# Tuning a minibinder against an OmpA-like protein

The target is an OmpA-like domain-containing protein from Pseudomonadales, possibly just one domain of it.

Target sequence: MKKIIFLLSLAVLAGCSGAPRESVGASDKKPLTPKQEVEALAGETKAWLDRYEPKLKAAIEGSGFTLERRRNVLAVHMPVKGGFNPDRPQMLMPAKLGPLTKLAKIAEQDADAAVLVLGHADSSGAAEQNLKLSEQRAMAVASIFRLSGLQRDRMLLKGMGSNMPRAANDSAAGRELNRRVEIILTPKNTLVALMNFYNQPAQPTLVADQTSKPKAN

The site spans helices and loops, and the binder is a helical miniprotein of 89 residues.

Starting design: DPKKKFEKLLKKFEGEDFPDGFEELAEEFEKIFEEVDKDGSDEINKEEFKILKRLFKRFVKLAENDDFGDEEGRILLMNLMFWFLYFLK

Here is the predicted structure of the unmutated complex.
Amino acid sequence: MKKIIFLLSLAVLAGCSGAPRESVGASDKKPLTPKQEVEALAGETKAWLDRYEPKLKAAIEGSGFTLERRRNVLAVHMPVKGGFNPDRPQMLMPAKLGPLTKLAKIAEQDADAAVLVLGHADSSGAAEQNLKLSEQRAMAVASIFRLSGLQRDRMLLKGMGSNMPRAANDSAAGRELNRRVEIILTPKNTLVALMNFYNQPAQPTLVADQTSKPKAN
Amino acid sequence: DPKKKFEKLLKKFEGEDFPDGFEELAEEFEKIFEEVDKDGSDEINKEEFKILKRLFKRFVKLAENDDFGDEEGRILLMNLMFWFLYFLK
Repeated sequence: MKKIIFLLSLAVLAGCSGAPRESVGASDKKPLTPKQEVEALAGETKAWLDRYEPKLKAAIEGSGFTLERRRNVLAVHMPVKGGFNPDRPQMLMPAKLGPLTKLAKIAEQDADAAVLVLGHADSSGAAEQNLKLSEQRAMAVASIFRLSGLQRDRMLLKGMGSNMPRAANDSAAGRELNRRVEIILTPKNTLVALMNFYNQPAQPTLVADQTSKPKAN
Repeated sequence: DPKKKFEKLLKKFEGEDFPDGFEELAEEFEKIFEEVDKDGSDEINKEEFKILKRLFKRFVKLAENDDFGDEEGRILLMNLMFWFLYFLK
């Protein structure tokens, strides 16, 4: 059985087909968590990420966007400051149309590429309003991709509110880092697993941190 | 005065559901595009204006195919109007 395959053969895998390519948890009655599904796809995505990372870096040069490579995705971070009108906070600034359309062209030209757009807020203000605004901001950014030709089935969006901070919310600098739109470029076959990951409740992690020990700020 | 036309349109639709009469709205946008193109002013970034025109043409085409949810369409339309006001400065 084997294919071998390599796996060196170690047939020690004895009847398990845990091949990452299919995320076969169903055969063992142990379904993978969303994070595990994403990680199982990581080997297939590495070559794809290597090809696209320099293209994304070039597209965002001078824009104020930053690029983060994760094991399984390329994430472009677009700050809210300078990216959206402070008086009309769902309105995307026109200076960002150039970089966004360059990113959209990169994604559109590869039929195997998909985009996940996530809006993020800091923890100030009402949670319901933060969810709504972060979703509206994600919609504004995602619309550039749709208007640039990216098909609807290759793109998802979500407003995260304050559920996934990248910095502590107890300082102005941290809150500014949290106010962002995250544009994730990934192979199409990972899009659903990514969306399942971001649809998970954020509460268990934050509650555990707050109840288990005080943070030293 | 194209800036005043857009400010009126934006105020009319700000914060509301996706407007009825989208085709009339698209005709007003096209007229304003033509006025701006004929102006020839160096005050407009022509490259960014070309991007905006292309995005608007795509928006009209997708809207004709009923390809938007109500909130998605409203947010995009408000952004298109805001982008026009920015270029009409």

On the target, the site combines nonpolar residues, including M91, P94, L97, M139 and L147, with positively charged R88, R146 and R152. The binder meets it mainly through helices 3 and 4. All structures and binding effects here are computed, not measured.

Each candidate makes one mutation in the working design, the best binder so far, and is compared with it.

## R to S at position 54

Q: R54, in helix 3, only grazes target T101. What does a small serine do here?

A: Predicted affinity is about the same, so R54 stays. Serine makes no lasting contact, and the salt bridges from binder D67 and E71 to target R146 and K132 disappear, apparently at little cost.

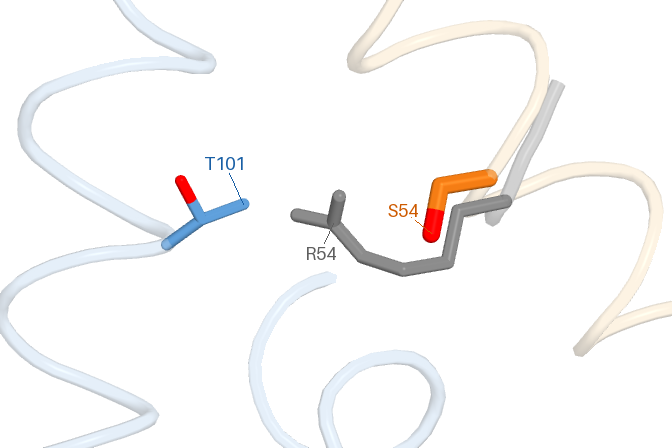
R to S at position 54, with the old side chain in gray, the new one in orange and target T101 in blue. These views use one predicted model apiece and draw its polar contacts as dashes; only those that persist from model to model count as bonds in the text.

## L to V at position 76

Q: L76, in helix 4, rests against target S143 and L147. How does the shorter valine fare?

A: It is expected to enhance affinity and joins the working design. V76 touches only S143, while binder F59 now meets target L147. The smaller side chain may let its neighbors settle closer.

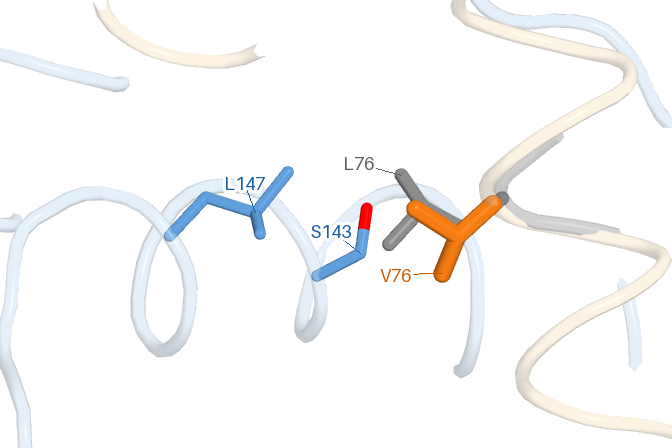
L to V at position 76, beside target S143 and L147.

## E to K at position 72

Q: E72, in helix 4, forms a salt bridge with target R146. What follows from reversing its charge?

A: The mutation is predicted to weaken binding and is dropped. K72 loses the bridge and merely brushes target M139, and binder D67 loses its backbone hydrogen bond to R146. Repulsion from the target's arginines is a likely cause.

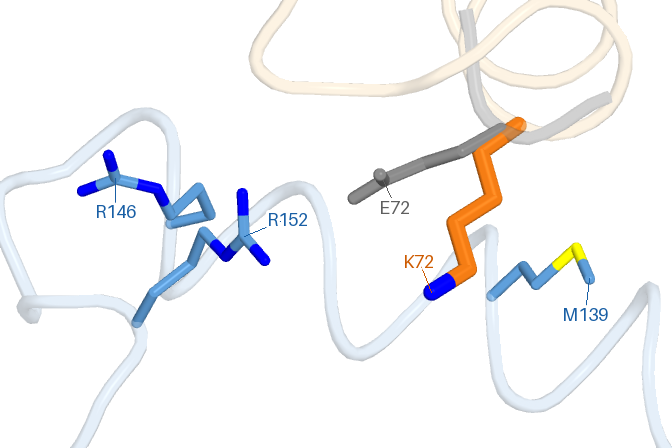
E to K at position 72, with target M139, R146 and R152.

## F to H at position 87

Q: F87, in helix 4, lies against target P94. What happens with histidine's ring instead?

A: The swap is computed to be unfavorable, so F87 remains. H87 hardly reaches P94, suggesting that a smaller, more polar ring covers the nonpolar proline less well.

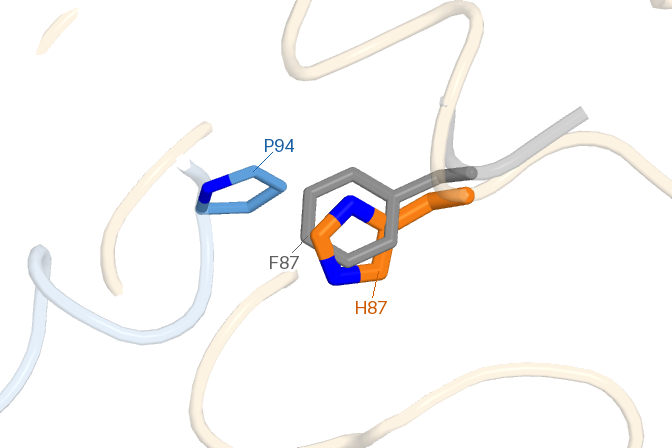
F to H at position 87, beside target P94.

## I to F at position 75

Q: I75, in helix 4, contacts target Q136, M139 and A140. How does an aromatic side chain compare?

A: Phenylalanine is predicted to strengthen binding and is carried forward. It keeps those contacts and adds target Q90, probably because its ring spans the space between helix and loop. Elsewhere, binder L55 meets target T101, and binder E72 pairs with target R152.

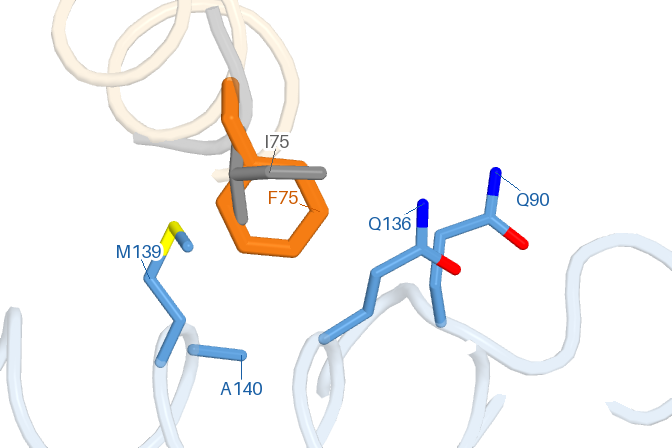
I to F at position 75, among target Q90, Q136, M139 and A140.

## D to M at position 67

Q: D67, in a binder loop, makes backbone hydrogen bonds to target R146 and R152. What does methionine change?

A: It is expected to reduce affinity and is set aside. The backbone bonds survive, so the contacts do not explain the result. A negative charge may simply suit these arginines better.

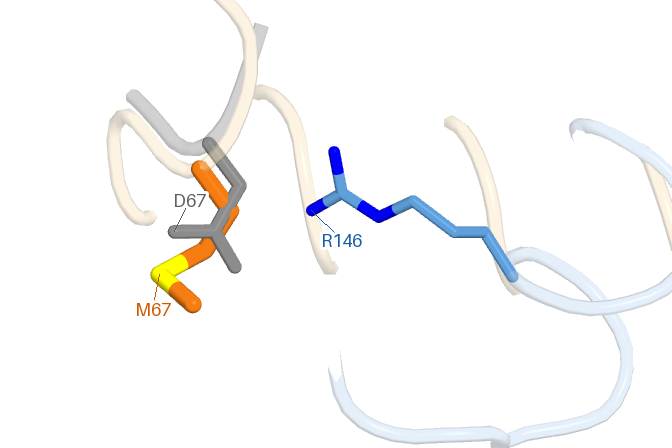
D to M at position 67, near target R146.

## R to G at position 58

Q: R58, in helix 3, leans on target L147. What if its side chain is removed?

A: The change is computed to be roughly neutral, and R58 stays. Glycine scarcely touches L147, but binder L55 gains target L97 and I144, and binder L62 gains target R146, which may compensate.

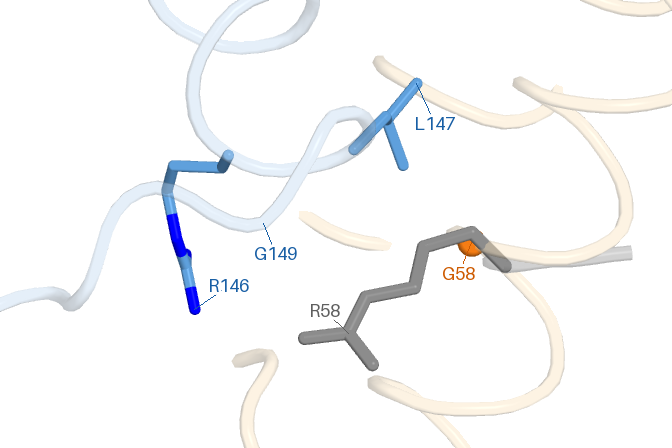
R to G at position 58, with target R146, L147 and G149.

## E to T at position 72

Q: Binder E72 now forms salt bridges with target R146 and R152. How does uncharged threonine fare?

A: Predicted binding holds about level, and E72 is retained. T72 loses the bridges and only skims target M139. This suggests that lysine's problem is its positive charge more than the missing glutamate.

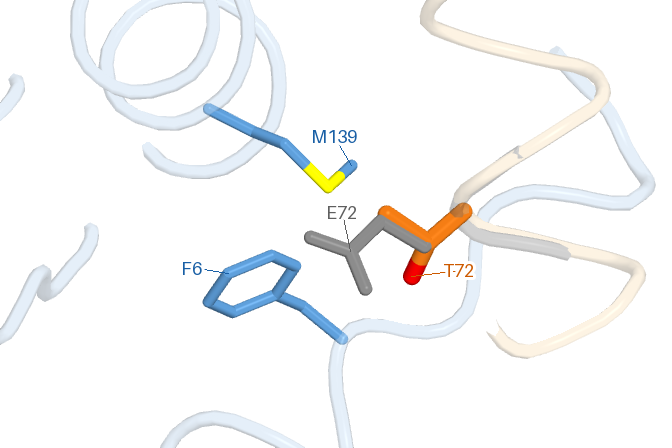
E to T at position 72, with target F6 and M139 and the old binder overlaid on the new pose.

## W to I at position 83

Q: W83, in helix 4, touches target L92, P94, L97 and I144 and hydrogen-bonds to the L92 backbone. What does isoleucine do in its place?

A: It is expected to enhance affinity and enters the working design. I83 keeps L92, P94 and L97 but gives up I144 and the hydrogen bond. Binder E48 and F87 gain contact with P94, and binder D67 trades its backbone bond to target R146 for a salt bridge. Less bulk may let the binder seat better.

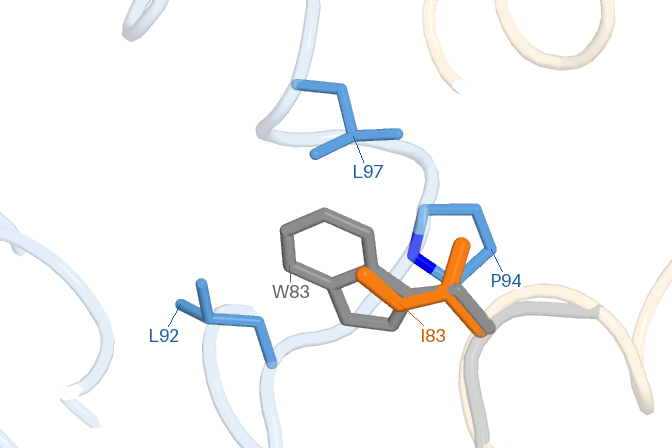
W to I at position 83, with target L92, P94 and L97 and the old binder overlaid on the new pose.

## Y to K at position 86

Q: Y86, in helix 4, sits against target M93 and P94. What is the effect of lysine?

A: Little change in affinity is predicted, so Y86 stays. K86 touches the same residues, perhaps using its carbon chain in place of the ring.

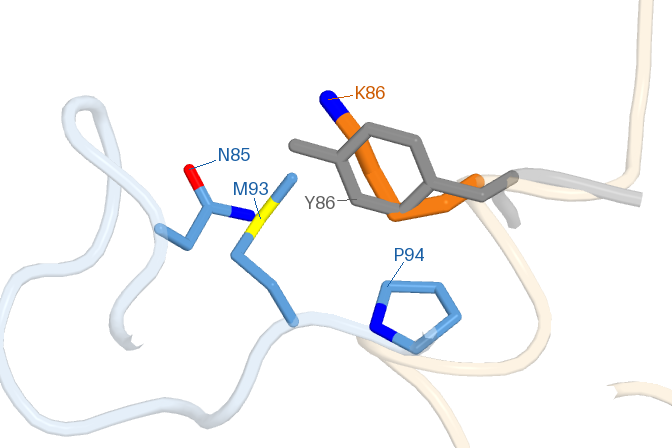
Y to K at position 86, with target N85, M93 and P94.

## L to K at position 52

Q: L52, in helix 3, makes only glancing contact with target L97. How does lysine behave here?

A: It is predicted to weaken binding and is not kept. K52 also just grazes L97, while binder E48 loses target P94. A charge may be poorly tolerated beside this nonpolar patch, or leucine may help position the helix.

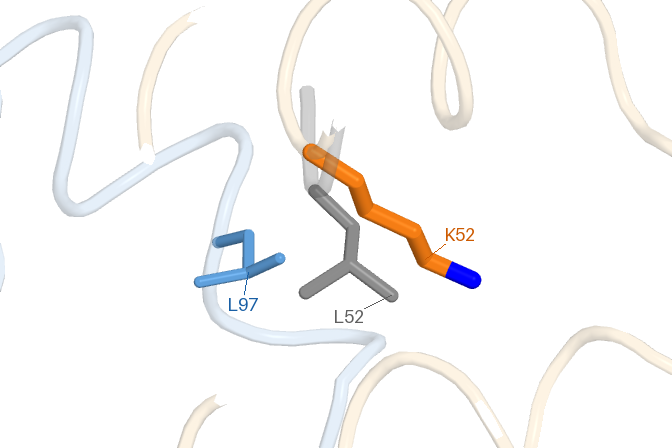
L to K at position 52, near target L97.

## M to L at position 78

Q: M78, in helix 4, nestles against target M91. Does leucine make a difference?

A: Computed affinity hardly moves, and M78 remains. L78 keeps the contact, as seems reasonable for a nonpolar residue of similar size.

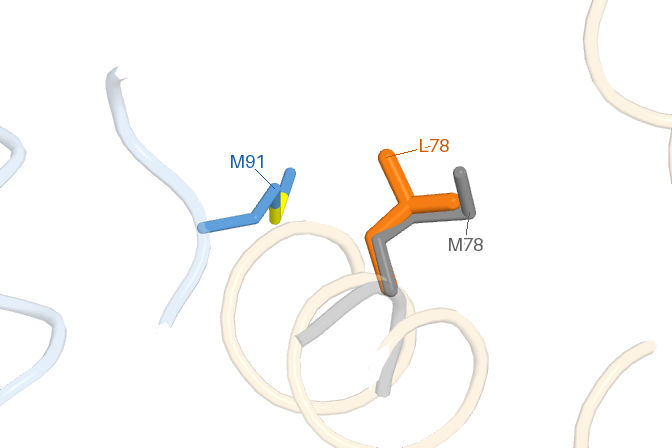
M to L at position 78, beside target M91.

## I to Q at position 83

Q: Binder I83 contacts target L92, P94 and L97. What about polar glutamine?

A: It is expected to leave affinity about unchanged, so I83 stays. Q83 holds the same contacts, and binder L52 closes on L97. Isoleucine's advantage over tryptophan therefore seems to come from size more than hydrophobicity.

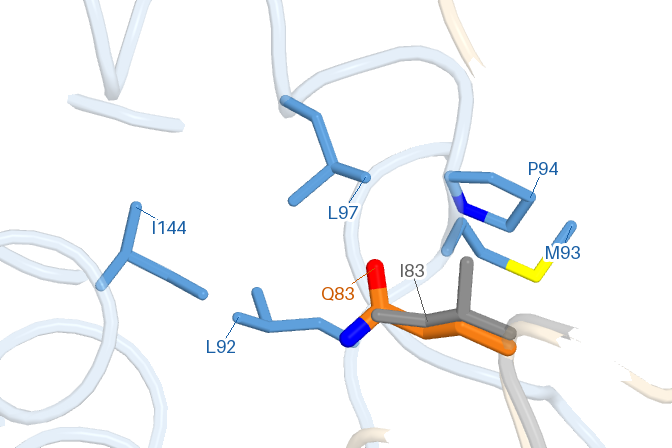
I to Q at position 83, among target L92, M93, P94, L97 and I144.

## F to K at position 59

Q: F59, in helix 3, presses on target L147. What happens when lysine replaces it?

A: The result is computed to be unfavorable, and F59 is retained. K59 still touches L147, and binder F68 gains target R146 and L147, but binder F75 loses target M91. Placing a charge against leucine plausibly costs more than the new contacts return.

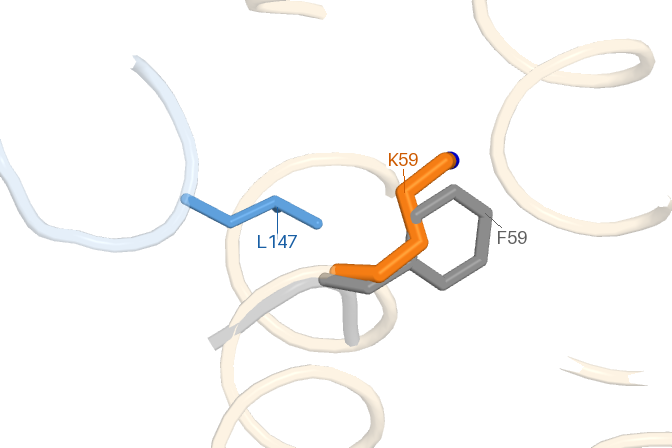
F to K at position 59, beside target L147.

## N to V at position 79

Q: N79, in helix 4, touches target M91 and hydrogen-bonds to the backbone of target L92. How does valine compare?

A: Predicted binding is similar, so N79 stays. V79 contacts target A140 instead, and binder F75 loses target Q90 and M91. Gains elsewhere, including binder V76 against target L147, may balance these losses.

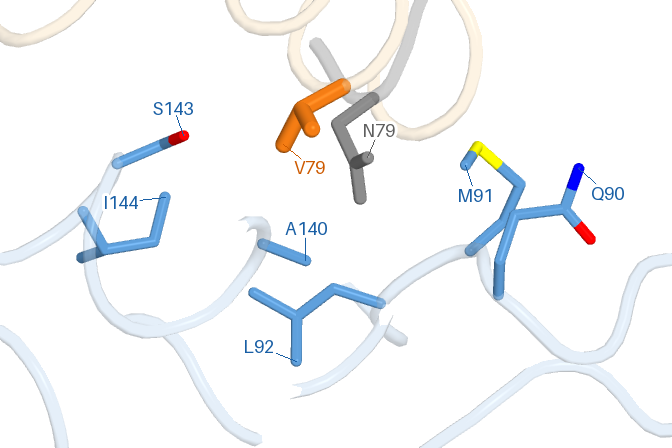
N to V at position 79, among target Q90, M91, L92, A140, S143 and I144.

## M to I at position 78

Q: Binder M78 lies against target M91. What does isoleucine, branched near the backbone, do here?

A: It is computed to be about neutral and is not adopted. I78 keeps M91, although binder F75 slips off target Q90 and M91. Position 78 appears to accept several nonpolar shapes.

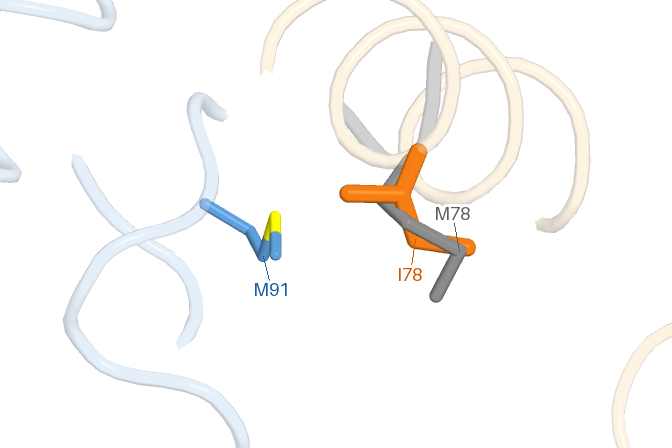
M to I at position 78, beside target M91.

## The final design

The best design carries L to V at position 76, I to F at position 75 and W to I at position 83. It is predicted to bind far better than the starting design, with a confidently modelled interface.

Final sequence: DPKKKFEKLLKKFEGEDFPDGFEELAEEFEKIFEEVDKDGSDEINKEEFKILKRLFKRFVKLAENDDFGDEEGRFVLMNLMFIFLYFLK

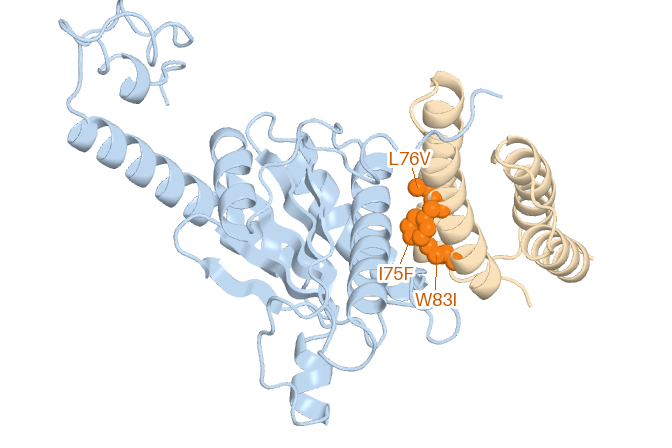
The final complex, with the target in pale blue, the binder in pale orange and the side chains that differ from the start as orange spheres.

## What this target wants

The predictions favor a largely nonpolar face with carefully sized side chains. On binder helix 4, that means phenylalanine at 75 to span the target's helix and loop, a small valine at 76, something less bulky than tryptophan at 83, and phenylalanine over histidine at 87. On helix 3, L55 and F59 cover target L147. Position 78 accepts methionine, leucine or isoleucine, and positions 54, 58, 79 and 86 tolerate the substitutions tried.

Near target R146 and R152, the predictions favor aspartate over methionine at binder position 67, and an acidic or neutral residue at 72. They argue against lysine at 52, 59 and 72, where its charge faces either nonpolar surface or the target's own arginines.